Scientist: How does a small helical protein cover a methionine- and leucine-rich surface while accommodating the acids and amides around it? That is the problem this site on a sensor histidine kinase from Euryarchaeota poses for a 64-residue minibinder.

The target is: MATIDFADYTRNLLDFLSKSYFMESKSIKLNSKIGNVYLGMDTAMPLGMIINELVSNSLKHGFQNAVEGNVNVTLELNGNEFTLEVSDDGIGFPENVDFRKTTSLGLQLVTTLVDQINGTIELERTRGTSFKIHFKELKCKVKV

The starting binder is: MSFFRAFKAKITEKNLKSFIKMIRRAAKIIKELNKDDSEAAEEAKKYENSLIEAVIEIYKEQNQ

The predicted pose of the binder on its target:
């Protein structure tokens, strides 16, 4: 089975999103910090969808009155558990909104995909918006 | 659907079937969440269809 260089994949995805959401008067940087992680396609595809929706959400809503900012994507492996974080330093997720009960189709997709990969998702609002997703790889190919 | 093209790897028939099943399962849940908003439910159905069509198109391109 093919394995995906997820650092390379994420970099390509963020480059595309940067071009798609170009805002001439703003300097919003899309950054990734993903180590030497290789994932099977069946794990990488839902993660790519999750990243796509969360980063797009940050770009659409996070920087309305800002001239600069950051969106960060990180993926870490601790033991047998991955932590994917998508965060921004924008205005923050609205305090009165429960992201699990939102009418946003993108966030609804994220929560359903996280459930399907048997993961968990958390929201933090300390300095903008941060979504943290914990999961284990469903089908892991060891590449020697 | 650019996020599919960012993979730059071959999609197998097994991957395709697994992805379609995952999207259809998600769409059922999303349709229920939006059952009282016919416009949102219609948009969710269009989104489901576009995702499935995009992955099939890439699969066909890879297997000419």
């Amino acid at each position: 089975m093919a394995t995906i260089d997820f650092a390379d994949y994420t970099r390509n995805l963020l480059d595309f999103l940067s071009k798609s959401y170009f805002m001439e008067s703003k300097s919003i940087k899309l950054n990734s910090k993903i180590g030497n992680v290789y994932l099977g396609m069946d794990t990488a595809m839902p993660l790519g969808m999750i990243i796509n929706e969360l980063v797009s959400n940050s770009l659409k809503h996070g920087f309305q009155n800002a001239v600069e900012g950051n969106v960060n994507v990180t993926l870490e492996l601790n033991g047998n558990e991955f932590t994917l974080e998508v965060s921004d330093d924008g205005i923050g997720f609205p305090e009165n909104v429960d992201f699990r009960k939102t009418t946003s189709l993108g966030l609804q997709l994220v929560t359903t995909l996280v459930d399907q990969i048997n993961g968990t998702i958390e929201l933090e609002r300390t300095r903008g918006t941060s979504f943290k997703i914990h999961f284990k790889e469903l089908k892991c190919k060891v590449k020697v | 659907m650019s996020f599919f093209r960012a993979f730059k790897a071959k999609i197998t028939e097994k991957n395709l079937k697994s992805f379609i099943k995952m999207i259809r399962r998600a769409a059922k849940i999303i349709k229920e969440l939006n059952k009282d908003d016919s416009e949102a439910a219609e948009e969710a159905k269009k989104y489901e269809n576009s995702l499935i069509e995009a992955v099939i198109e890439i699969y066909k391109e890879q297997n000419q």

Colleague: Every structure and outcome here is predicted, and none is measured. Each variant is built on the template, the best design so far, and compared with it.

Scientist: Does the variant with F7Q and L51M weaken or strengthen association with the target?

Colleague: It greatly weakens predicted association. Binder F7 sits in a loop against target I4, Y9, M41, A44 and M45, while L51 in helix 3 meets target M49. The variant cannot be placed reliably. Polar glutamine probably suits that greasy pocket poorly, though either substitution could contribute.

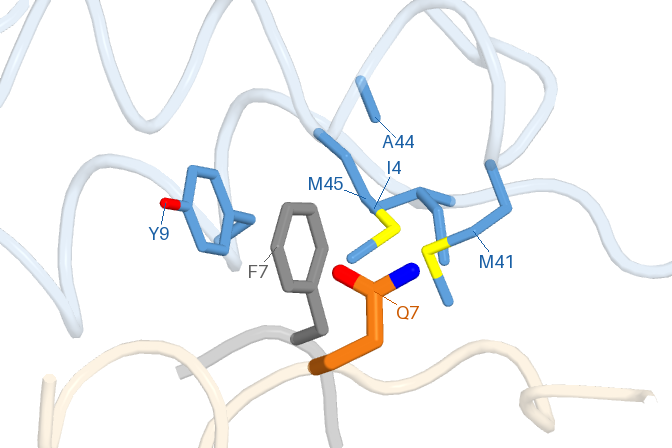
F7Q overlaid on the template's pose beside target I4, Y9, M41, A44 and M45, with the old side chain gray, the new orange and target residues blue. In every panel, a dashed line is a polar contact in that particular model; the text follows the consensus of the predictions, so the two can differ.

Scientist: Do F3V and M22H bring about stronger binding?

Colleague: No, predicted binding weakens sharply, with no dependable pose. Binder F3 in helix 1 covers target M49 and N52, and M22 in helix 2 lies against target P46 and L113. Shrinking one and making the other polar may cost hydrophobic packing at both sites.

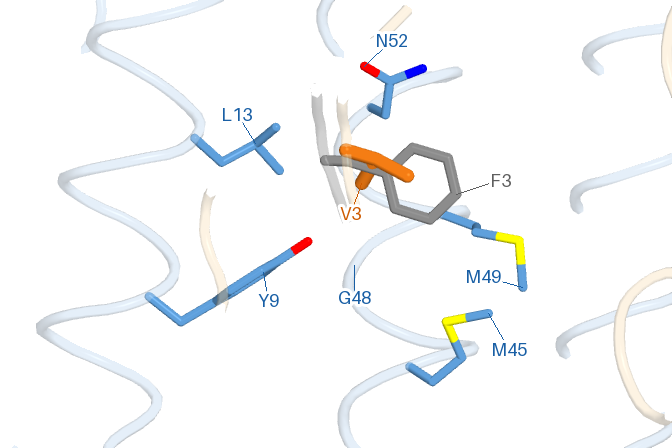
F3V with target L13, G48, M49 and N52.

Scientist: What consequence do N15Q and M22R have?

Colleague: Essentially none in the prediction, so the template stays. In helix 2, Q15 keeps target M41 but loses the hydrogen bond to target D42. R22 retains target P46 and L113 and hydrogen-bonds to Q116, suggesting that arginine's long stem can stand in for methionine.

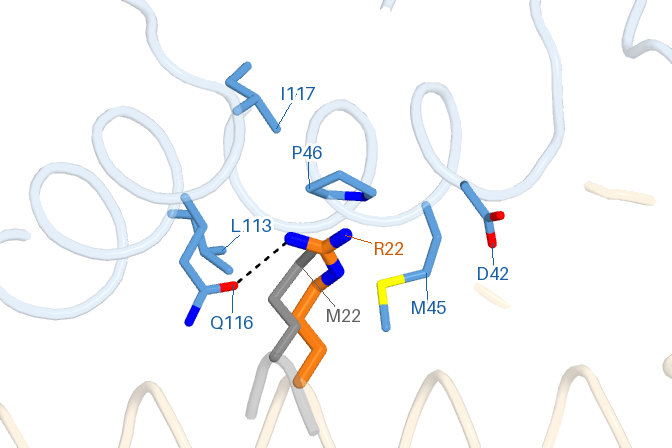
M22R with target M45, P46, L113 and Q116.

Scientist: What is your best estimate for A6H: does it strengthen, weaken or preserve binding?

Colleague: It strengthens it, by this estimate, and is carried forward. Histidine in helix 1 keeps alanine's contacts with target Y9, N12 and L13 and also reaches F16. Its ring plausibly covers aromatic surface that a methyl group leaves bare.

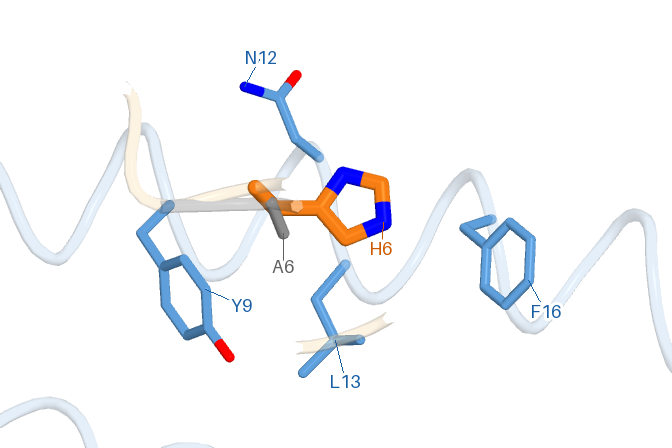
A6H with target Y9, N12, L13 and F16.

Scientist: Does the variant with S18N and Y47K hold on more tightly?

Colleague: Seemingly yes, as modelled, and both join the template. In helix 2, S18 only grazes target D42, whereas N18 hydrogen-bonds to it. In helix 3, K47 replaces tyrosine's hydrogen bond to target E53 with a salt bridge, and leans on target L105 instead of L109. Either partnership with an acid could explain the gain.

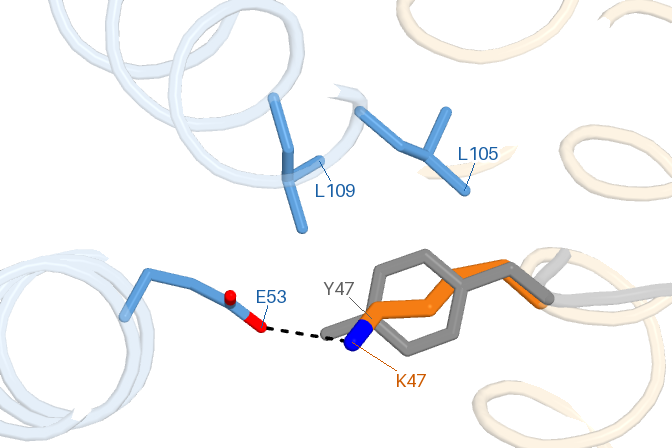
Y47K with target E53, L105 and L109.

Scientist: Do F4L and L51I weaken or strengthen association?

Colleague: They strengthen computed association, and both are kept. In helix 1, L4 largely gives up phenylalanine's contact with target M45. I51 still meets target M49, and binder F3 gains target L13. Helix 1 may settle better, but the contacts offer no clear explanation.

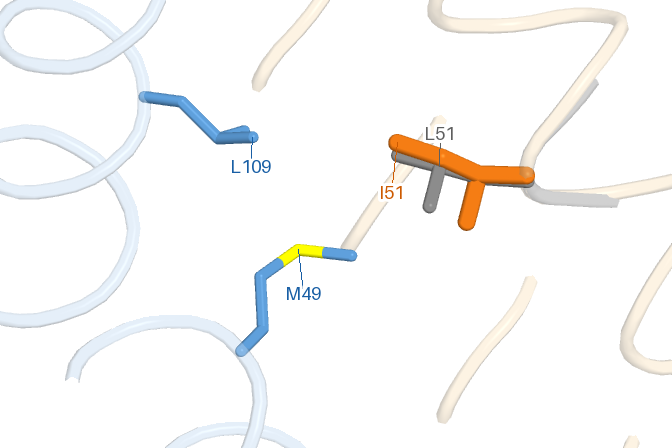
L51I with target M49 and L109.

Scientist: Does L4D give stronger binding than the template?

Colleague: No, modelled binding is far weaker. L4 skims target M45, but the variant adopts a different pose, with D4 just brushing target T112. A charge may be costly beside the hydrophobic patch, even where direct contact is slight.

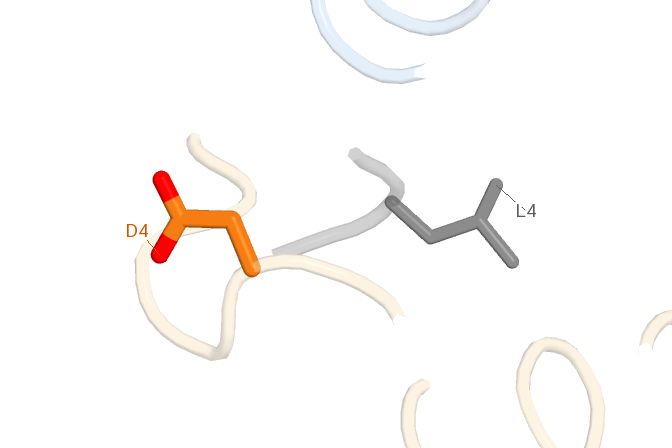
L4D, with the template overlaid on the new pose.

Scientist: What do F19Y and L33I do to binding?

Colleague: It is predicted to become much weaker. Both lie in helix 2. F19 spans target M45 and M49, whereas Y19 meets M45 and P46, and binder I23 also loses target M49. I33 keeps little of leucine's contact with target Q108. A hydroxyl among methionines and isoleucine's branching near the backbone are both plausible causes.

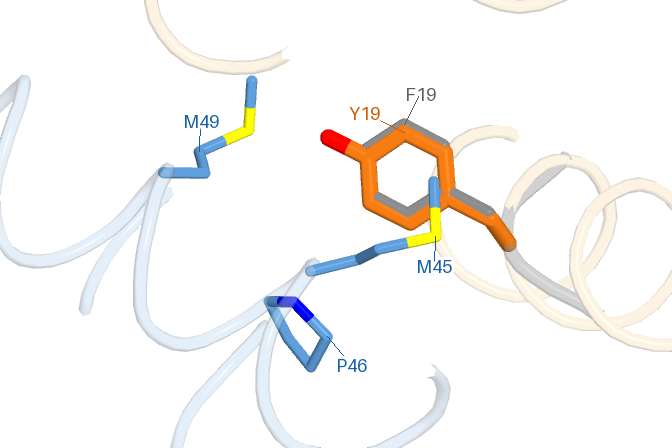
F19Y with target M45, P46 and M49.

Scientist: Would you estimate that E43Q strengthens, weakens or preserves binding?

Colleague: It preserves it, by this estimate, and is not adopted. Either side chain in helix 3 hardly reaches target L105, so this charge seems to matter little.

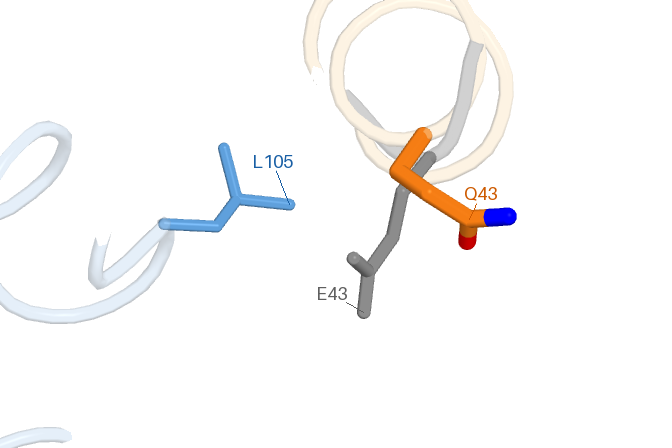
E43Q with target L105.

Scientist: Does the variant with S2Q and F19H grip more tightly?

Colleague: Seemingly not; its predicted grip loosens greatly. Position 2 in helix 1 touches target F16 either way. H19 keeps target M45 but loses M49, and binder I30 and K47 leave target L105. A smaller, polar ring probably bridges the methionines poorly, although S2Q cannot be excluded.

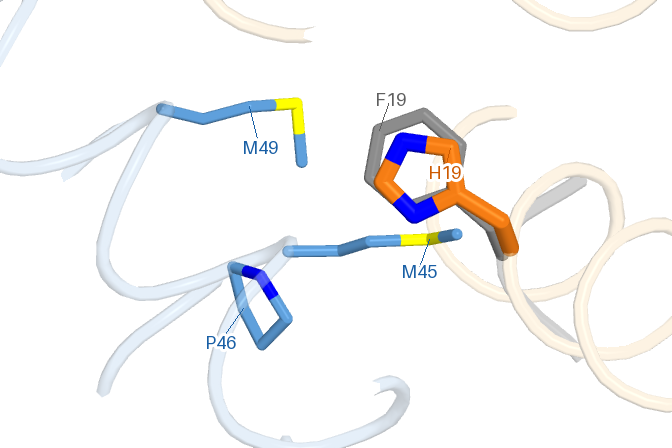
F19H with target M45, P46 and M49.

Scientist: Do F7L and R25Q weaken or strengthen association?

Colleague: They weaken it severely in the prediction, leaving no trustworthy pose. Leucine is hydrophobic but may underfill the pocket that holds binder F7. R25 in helix 2 rests against target Q116, so shortening it could also contribute.

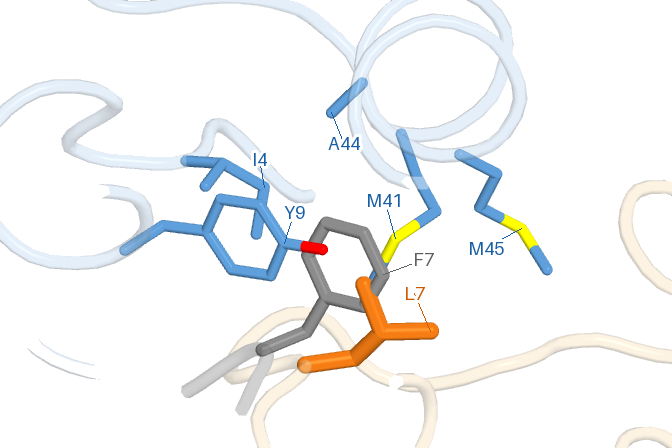
F7L overlaid on the template's pose, with target I4, Y9, M41, A44 and M45.

Scientist: Does A26L bring about stronger binding?

Colleague: No, computed binding weakens greatly. A26 in helix 2 lies just within reach of target L109, T112 and Q116. With leucine the pose shifts: L26 meets target L13, M45, G48 and M49, while binder M22 loses target Q116. The original arrangement apparently lacks room for it.

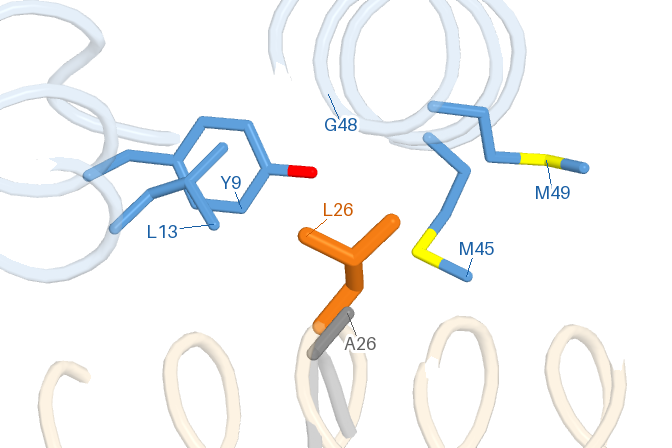
A26L with target L13, M45, G48 and M49, the template overlaid on the new pose.

Scientist: What consequence do F19M and A44M have?

Colleague: Predicted binding becomes weaker. Binder M44 in helix 3 rests on target L105, which alanine only skims, but binder M19 and I23 lose target M49, and H6 loses target F16. The added packing seemingly cannot offset those losses.

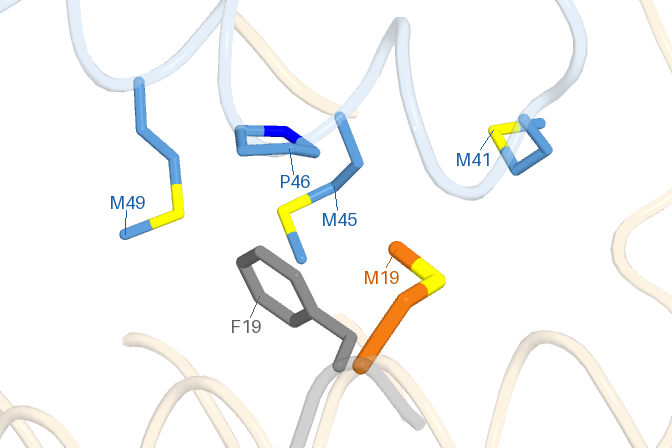
F19M with target M41, M45, P46 and M49.

Scientist: What is your estimate for F3M with K10L?

Colleague: Much weaker predicted binding, with no reliable placement. In the template, F3 nestles among target L13, G48, M49 and N52, with a backbone hydrogen bond to Y9. Binder loop residue K10 scarcely meets target M41. Losing the rigid ring looks the likelier cause, though it is not isolated.

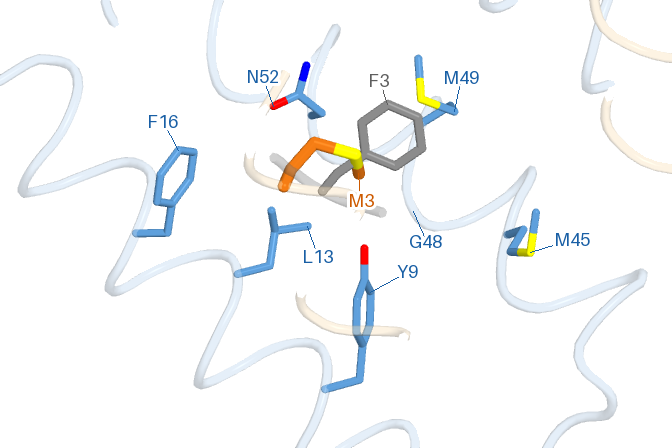
F3M with target Y9, L13, G48, M49 and N52.

Scientist: Does the variant with F7I and M22R hold on more tightly?

Colleague: Seemingly not; its modelled hold is far looser. I7 keeps target Y9 and M41 but loses target I4, A44 and M45. R22 preserves methionine's contacts and is tolerated earlier alongside N15Q, so suspicion falls on the partly emptied pocket.

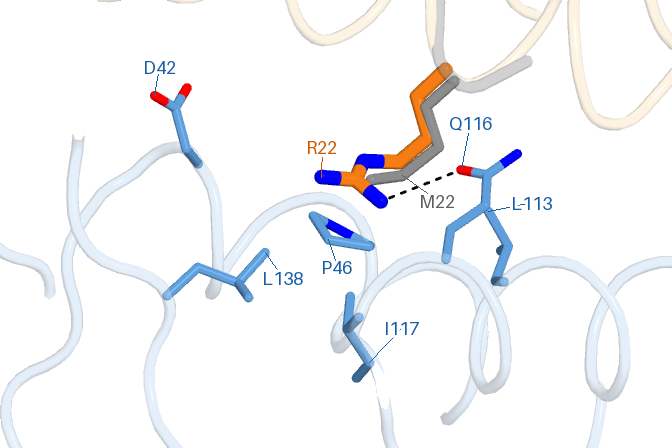
M22R with target P46, L113 and Q116.

Scientist: Do N15R and A26L weaken or strengthen association?

Colleague: They greatly weaken predicted association. The pose changes, taking position 15 from target M41 and D42 to L105, while L26 again lands near target M45 and M49. A26L is disruptive alone, so it may suffice to explain this.

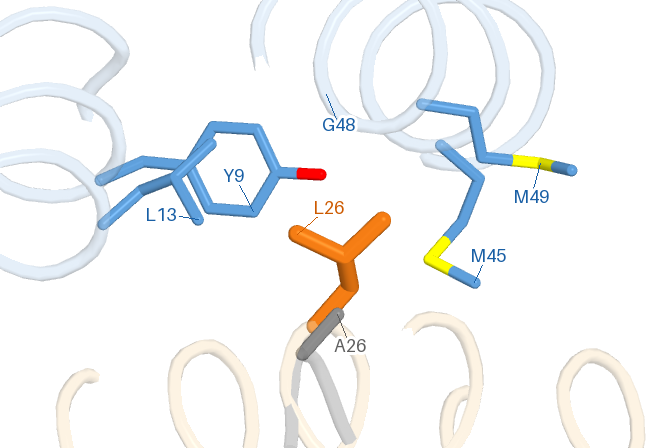
A26L with target Y9, L13, M45 and M49, the template overlaid on the new pose.

Scientist: Which design comes out best overall?

Colleague: The one carrying F4L, A6H, S18N, Y47K and L51I. It is predicted to bind far better than the start, with a confidently modelled interface.

Its sequence is: MSFLRHFKAKITEKNLKNFIKMIRRAAKIIKELNKDDSEAAEEAKKKENSIIEAVIEIYKEQNQ

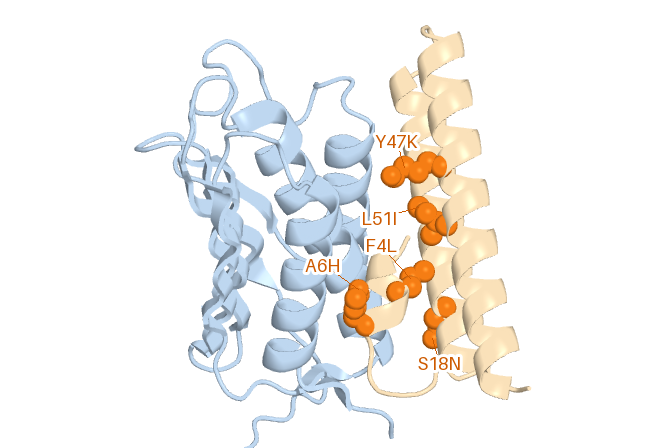
The final complex, with the target pale blue, the binder pale orange and the substituted side chains as orange spheres.

Scientist: So what does this target want from a binder?

Colleague: The predictions favor phenylalanines at binder positions 3, 7 and 19, covering the hydrophobic surface around target M41, M45 and M49. Every variant replacing one fares worse, although each carries a second substitution. They also favor histidine at 6, reaching target F16, and a small residue at 26. Position 22 seems to accept a long side chain, either methionine or arginine.

At the edges, they favor N18 and K47 together, facing target D42 and E53, and the aliphatic pair L4 and I51. They argue against aspartate at 4, leucine's bulk at 26, and smaller or more polar replacements for the three phenylalanines.